# An antibody against a phage transcription regulator

Our target is the negative regulator of transcription from an Escherichia phage, or possibly one domain of that protein. The site is a largely helical surface with adjoining loops, where charged side chains surround hydrophobic ones.

Here is the target: MHMNKRTNRQDWHRADIVAELRKRNMSLAELGRSNHLSSSTLKNALDKRYPKAEKIIADALGMTPQDIWPSRY

And here is our starting antibody Fv: VH: EVQLVQSGAEVKKPGESLKISCKGSGYIDDNYRVGWVRQMPGKGLEWMGMINFDLGTIRYSPSFQGQVTISADKSITTAYLQWSSLKASDTAMYYCARVRYIGAKPKKDPWGQGTLVTVSS VL: DIVMTQTPLSSPVTLGQPASISCRSSQSLVFLLGVHLLSWLQQRPGQPPRLLIYKASDRLSGVPDRFSGSGAGTDFTLKISRVEAEDVGVYYCMQVFTLNRTFGGGTKVEIK

Folding the sequences together gives this model.
Amino acid sequence: MHMNKRTNRQDWHRADIVAELRKRNMSLAELGRSNHLSSSTLKNALDKRYPKAEKIIADALGMTPQDIWPSRY
Amino acid sequence: EVQLVQSGAEVKKPGESLKISCKGSGYIDDNYRVGWVRQMPGKGLEWMGMINFDLGTIRYSPSFQGQVTISADKSITTAYLQWSSLKASDTAMYYCARVRYIGAKPKKDPWGQGTLVTVSS
Amino acid sequence: DIVMTQTPLSSPVTLGQPASISCRSSQSLVFLLGVHLLSWLQQRPGQPPRLLIYKASDRLSGVPDRFSGSGAGTDFTLKISRVEAEDVGVYYCMQVFTLNRTFGGGTKVEIK
């Protein structure tokens, strides 16, 4: 098992990511459609590293992937 | 930080095409995004849209969707704003601006110097 | 689109006196960590816009401390504690909550 000191508890909770999208009248499903990806593909980024989906979600929120998931970077 | 330098003033006739540029110089990070703003003579600022250089995604303001084309050339760090057929109502000052991510702490003013476009018969 | 309503439209002020500019948004600009995604711009006559304040209250480096931003949620204020001749121009609020930015209508500050 490989531990990274930067991976602990600074990642956004998935509920907070979804809530911030909703405040902007967006959803993962709509964001997936506009980027030619399924909503399940974007949902996978909430659970595990998926750089393309992470960039898409982060861009929609005006952030970098590192800001949302510092443990993954 | 990046500095934005825009192409020079343009005088055009209705129906002509035009492409103006916004070149970034200095350090460019992975989340380089550039927005375009219109200011008609004597009027306020209007957001036109933006481009994310990394993702290639373009987001237009609804008022400008289908009216202009936003594009970029990553290799020379340059964003473009383009009309296929200018109208007299396109007469305005056009600014580009660096769009920073929320967590960024800007050190320099993010605005280009402007490009005056005059469209008259 | 988020509508930004700015008052007053014009603010004539005596040199050395304060000025206050109000900006209201049609929805909350609060981000997850209590950050307010509102910027203030200054446009001097004949010049491009210039960023003054970001995150509602943070001054850009080099902006004099006579400029201060405050507010929360939907209501924001830019204050100039002592107006100087170089402060003449039009001031805009800009929401940066959505990718489709929107501006207030502008407030012209002039010396009377």

H: and L: mark the binder's heavy and light chains, and unprefixed residues belong to the target. Numbering is sequential along each chain and follows no antibody scheme. Every structure and outcome you will meet is computed, with no measurement to confirm it. Each trial edits the best design so far, the incumbent.

## The light chain around Trp12 and Arg24

We begin with L:glutamine 27 to tryptophan and L:phenylalanine 31 to tryptophan. The glutamine grazes Lys23, while the phenylalanine lies against Trp12, Glu20, Arg24 and Met63. Per the model, the pair probably impairs recognition, so we keep the start. L:Trp27 finds no lasting partner. L:Trp31 adds Leu61, but L:Phe97 loses Lys23, so the extra bulk may disturb neighboring packing.

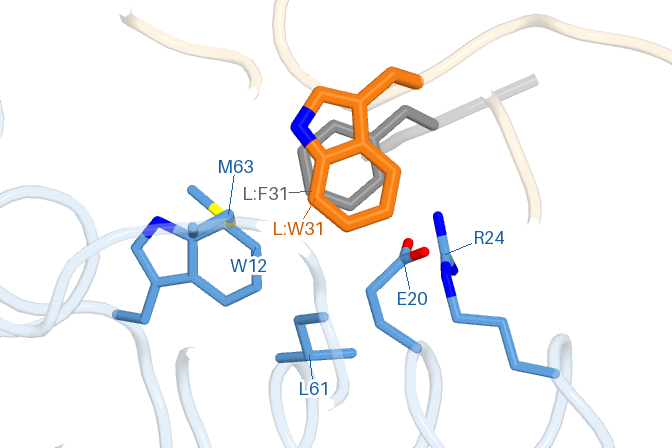
L:phenylalanine 31 to tryptophan, old side chain gray and new orange, with target Trp12, Glu20, Arg24, Leu61 and Met63 in blue. Here and below, any dashes link polar atoms that lie close in one sampled model; the description keeps to bonds found in a majority of the models.

Next come H:tyrosine 101 to serine, replacing a ring against Met63 and Thr64, and L:phenylalanine 31 to methionine, back at the Trp12 patch. These are predicted to make a tighter binder, and both are carried forward. H:Ser101 keeps Met63, L:Met31 touches Trp12 and Met63, and L:Val30 gains a backbone hydrogen bond to Lys23. Shedding rings may let the loops settle, though neither edit can claim the credit alone.

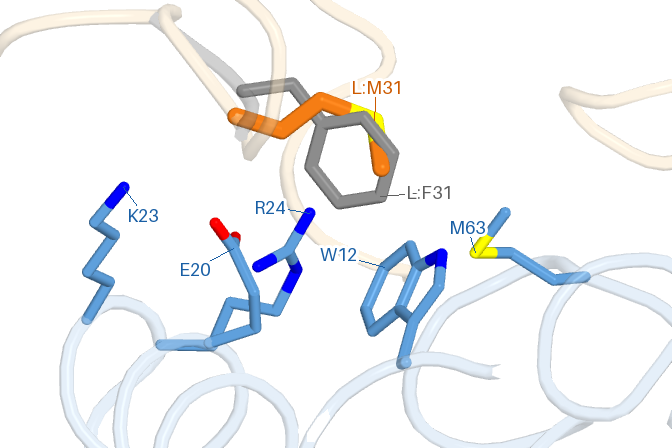
L:phenylalanine 31 to methionine, with Trp12, Glu20, Lys23, Arg24 and Met63.

L:Leu32 rests on Trp12, Asp16 and Glu20, and L:Phe97 on Lys23 and Arg24. Introduce L:leucine 32 to valine with L:phenylalanine 97 to aspartate, and what you get is a steep decline in predicted binding. The valine retains leucine's partners. The aspartate forms a salt bridge with Arg24, but gives up the ring's packing and sits near Glu20, where like charges may repel.

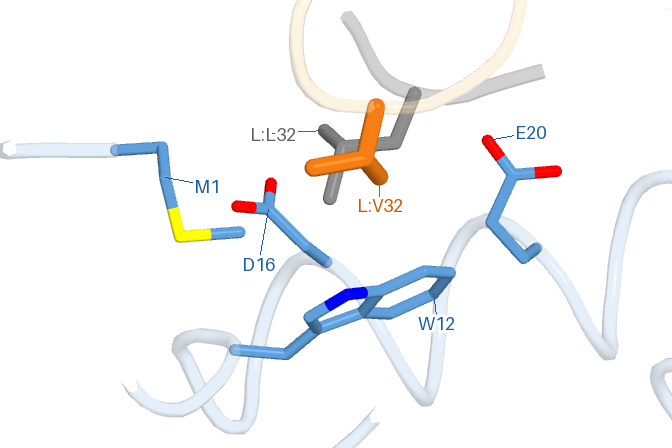
L:leucine 32 to valine, with Met1, Trp12, Asp16 and Glu20.

## Across the site, from Trp12 to Asp59

Now take H:arginine 33 to threonine and L:methionine 31 to serine. The arginine pairs with Asp59 and touches Gly62, while the methionine spans Trp12 and Met63. The model says recognition probably suffers badly. Both shorter replacements hardly reach the target, which suggests a loss of contact on both chains.

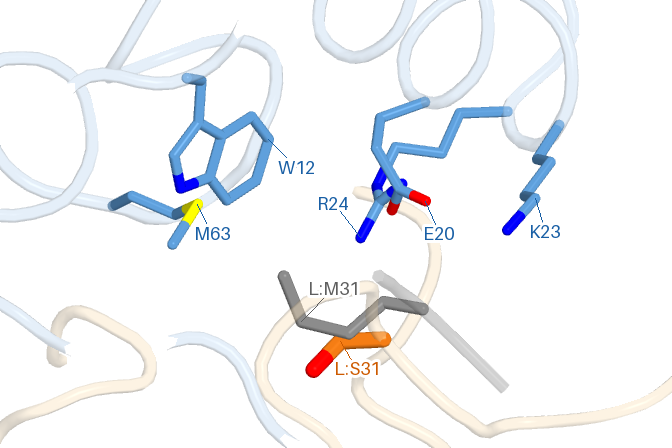
L:methionine 31 to serine, with Trp12, Glu20, Lys23, Arg24 and Met63.

We return to the residues against Trp12 and Arg24 with L:leucine 32 to lysine and L:phenylalanine 97 to tryptophan. The predicted result is a much looser binder than the incumbent. The lysine makes no salt bridge despite its acidic neighbors, the tryptophan keeps the old ring's contacts, and H:Asp54 loses its salt bridge to Lys55. Perhaps an unpaired charge or a larger ring shifts the whole fit.

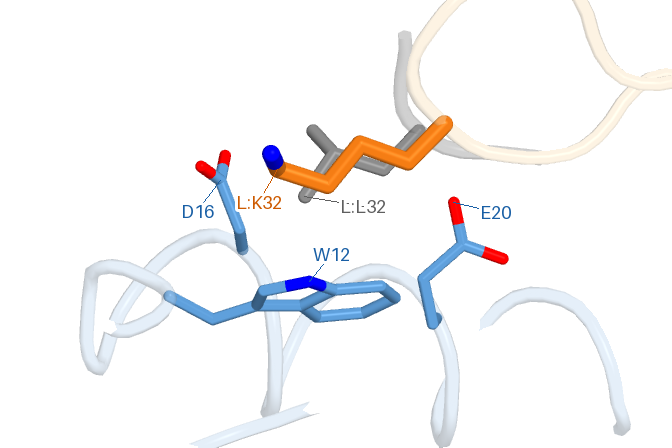
L:leucine 32 to lysine, with Trp12, Asp16 and Glu20.

H:Asn52 hydrogen-bonds to Asp59, and L:Phe97 still covers Lys23 and Arg24. Introduce H:asparagine 52 to histidine with L:phenylalanine 97 to isoleucine, and you get a large drop in modelled binding. The histidine touches Asp59 without that bond, and the isoleucine retains only a backbone hydrogen bond to Arg24. New salt bridges elsewhere apparently cannot compensate.

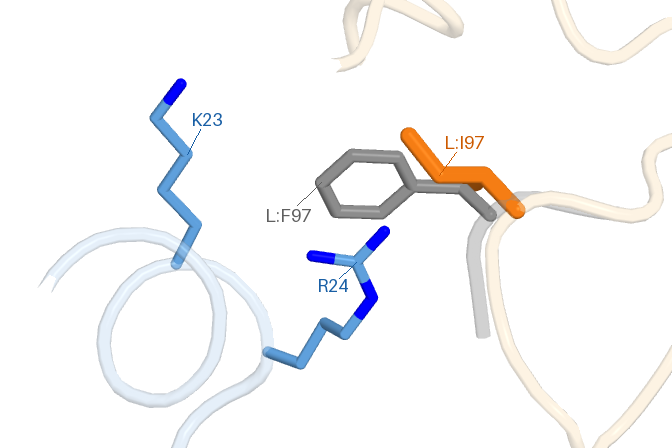
L:phenylalanine 97 to isoleucine, with Lys23 and Arg24.

## The heavy chain around Gly62

The next trial is H:isoleucine 102 to valine. The isoleucine leans on Gly62 and Met63, and bonds to Gly62 backbone to backbone. Per the model, this edit probably enhances recognition, and it joins the incumbent. The backbone bond survives, the packing recedes, and H:Ser101 gains a hydrogen bond to Asp67. A slightly smaller side chain may seat the loop better.

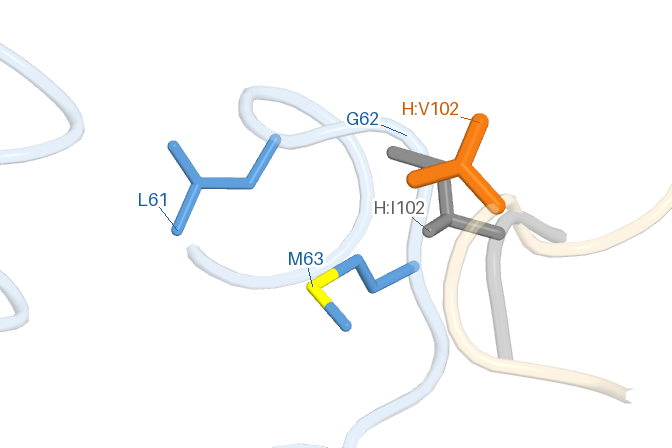
H:isoleucine 102 to valine, with Leu61, Gly62 and Met63.

Consider H:asparagine 31 to aspartate, at a residue touching Thr64. It is expected to make the binder neither tighter nor looser, so the incumbent stays. The similarly shaped aspartate keeps Thr64. H:Arg33 loses its hold on Asp59 and Gly62, and the contacts do not explain why that is tolerated.

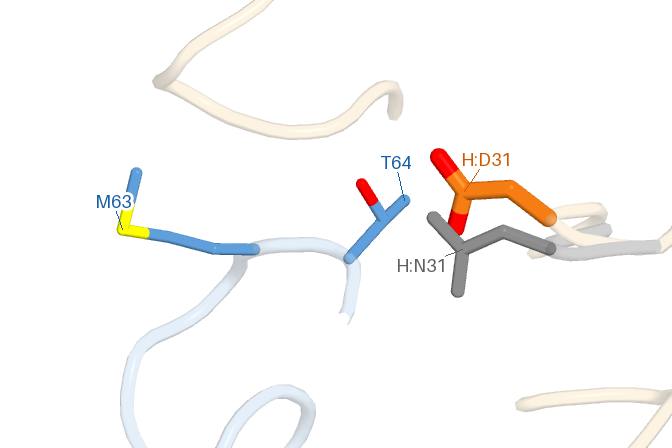
H:asparagine 31 to aspartate, with Met63 and Thr64.

Neither H:Lys108 nor L:Val35 touches the target consistently. Introduce H:lysine 108 to glutamate with L:valine 35 to isoleucine, and you get no real shift in predicted binding. The replacements also stay clear of the target, which is presumably why. Neither is kept.

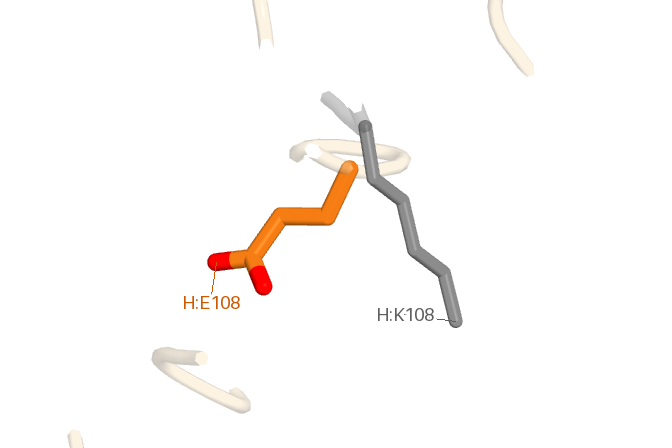
H:lysine 108 to glutamate, with no target residue near enough to draw.

Back at the backbone bond to Gly62, we try H:valine 102 to phenylalanine. In the model, this probably impairs recognition. The bond persists and the ring reaches Met63 and Asp67, but H:Asn31 leaves Thr64 and H:Arg33 leaves Gly62. The ring seems to gain its contacts at its neighbors' expense.

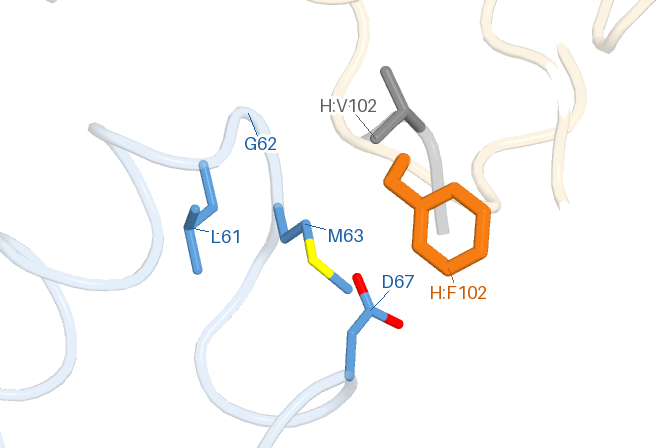
H:valine 102 to phenylalanine, with Leu61, Gly62, Met63 and Asp67.

## The patch at Asp16 and Glu20

Now for L:leucine 32 to isoleucine, against Trp12, Asp16 and Glu20. The binder is modelled as about as tight as the incumbent, so leucine stays. Isoleucine reproduces every contact, including a backbone hydrogen bond to Glu20, as you might expect from an equally sized hydrophobe.

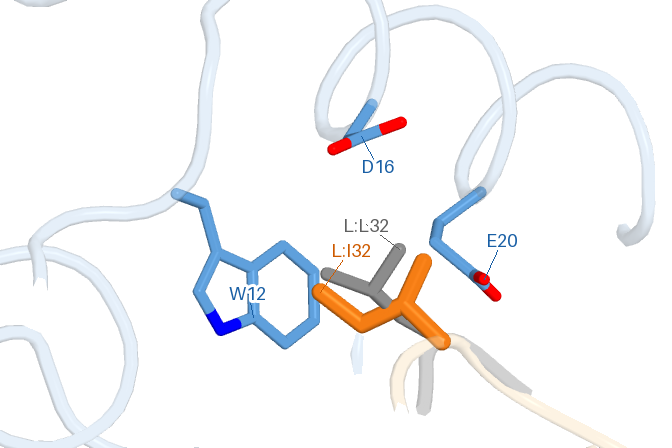
L:leucine 32 to isoleucine, with Trp12, Asp16 and Glu20.

Against those same partners, introduce L:leucine 32 to glutamate, and what you get is a decline in computed binding. The contacts remain, but a negative charge now sits beside Asp16 and Glu20. Repulsion is the plausible cost.

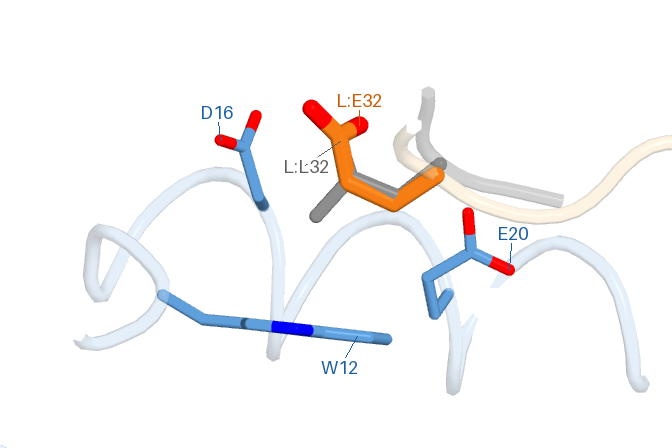
L:leucine 32 to glutamate, with Trp12, Asp16 and Glu20.

## The periphery and the stretch from Asp59 to Asp67

This trial combines H:threonine 57 to tyrosine with H:valine 102 to serine. The threonine only brushes Asp59, and the valine bonds to Gly62. Per the model, recognition is probably greatly impaired. The tyrosine reaches Asn35 and Ile56, and the serine keeps the backbone bond, but H:Leu55 loses Ile56 and H:Arg33 shifts from Gly62 to Met63. The ring may displace its neighbor, or serine may be too small and polar here.

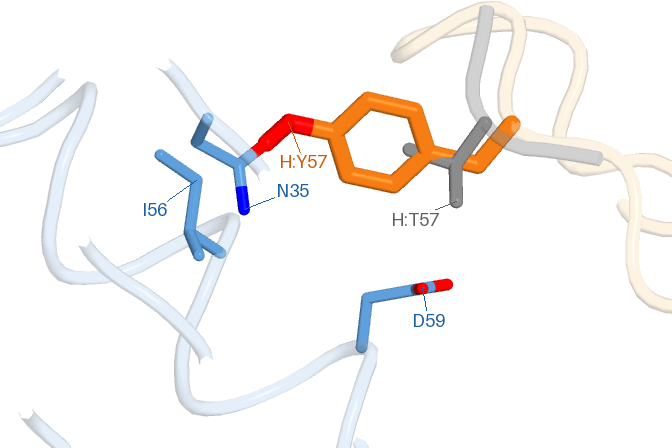
H:threonine 57 to tyrosine, with Asn35, Ile56 and Asp59.

Next are L:valine 35 to isoleucine and L:aspartate 58 to asparagine, both at positions without a stable target partner. They are predicted to leave the binder neither tighter nor looser, and the incumbent stands. Neither new residue engages the target. H:Arg33 loses Asp59 and H:Leu55 loses Ile56, apparently at little cost.

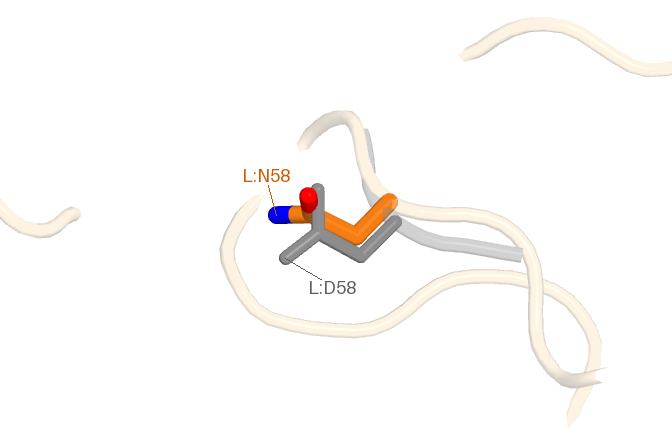
L:aspartate 58 to asparagine, with no target residue near enough to draw.

H:Gly103 skims Met63 and Asp67, while L:Leu99 sits on Ala60. Introduce H:glycine 103 to leucine with L:leucine 99 to asparagine, and you get an improvement in predicted binding, so both are kept. H:Leu103 nestles against Met63 and Asp67, and L:Asn99 hydrogen-bonds to the backbone of Asp59 and Ala60. Either gain may outweigh the lost links from H:Arg33 to Asp59 and from L:Val30 to Lys23.

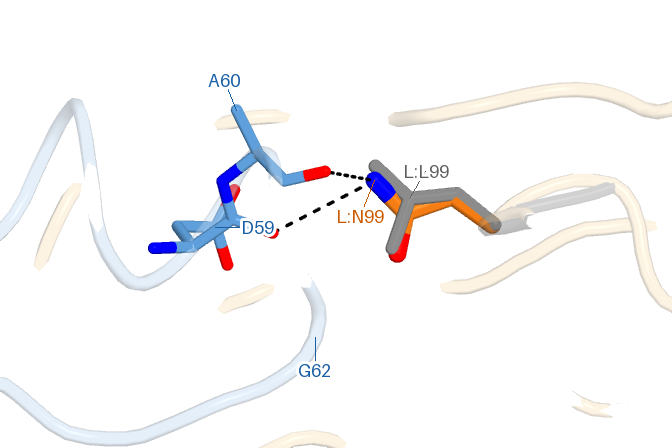
L:leucine 99 to asparagine, with Asp59, Ala60 and Gly62.

## The interface as a whole

That incumbent is the best of the series. It carries H:Ser101, H:Val102, H:Leu103, L:Met31 and L:Asn99, and ranks far above the start, with a confidently predicted interface.

Here is its sequence: VH: EVQLVQSGAEVKKPGESLKISCKGSGYIDDNYRVGWVRQMPGKGLEWMGMINFDLGTIRYSPSFQGQVTISADKSITTAYLQWSSLKASDTAMYYCARVRSVLAKPKKDPWGQGTLVTVSS VL: DIVMTQTPLSSPVTLGQPASISCRSSQSLVMLLGVHLLSWLQQRPGQPPRLLIYKASDRLSGVPDRFSGSGAGTDFTLKISRVEAEDVGVYYCMQVFTNNRTFGGGTKVEIK

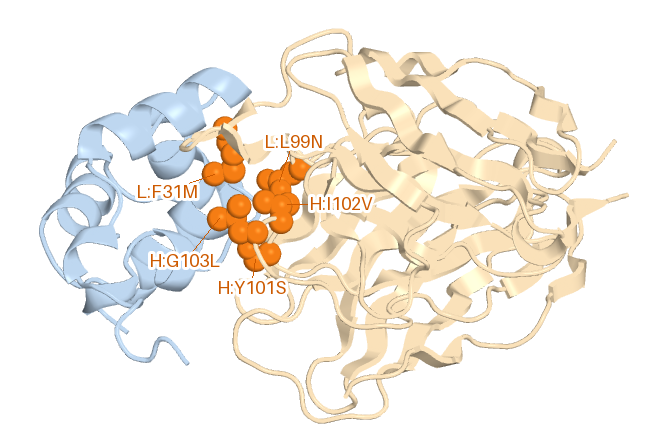
The final complex, target pale blue and binder pale orange, with side chains that differ from the start as orange spheres.

So what does this target want? Around Trp12, the predictions favor medium-sized hydrophobic side chains: methionine at L:31, and leucine or isoleucine at L:32. They favor keeping L:Phe97 against Lys23 and Arg24, although its replacements always come with another edit.

At Lys55 and Asp59, they favor polar partners, namely H:Asp54, H:Asn52 and H:Arg59, with H:Leu55 packed alongside and L:Asn99 bonding to the backbone. Along Gly62 and Met63, they prefer a compact valine at H:102, flanked by a small polar residue at H:101 and leucine at H:103, with H:Arg33 nearby.

The predictions argue against negative charge beside Asp16 and Glu20, and against large rings at H:102 and probably L:31. Whenever a bigger side chain reaches more of the target, check what its neighbors give up.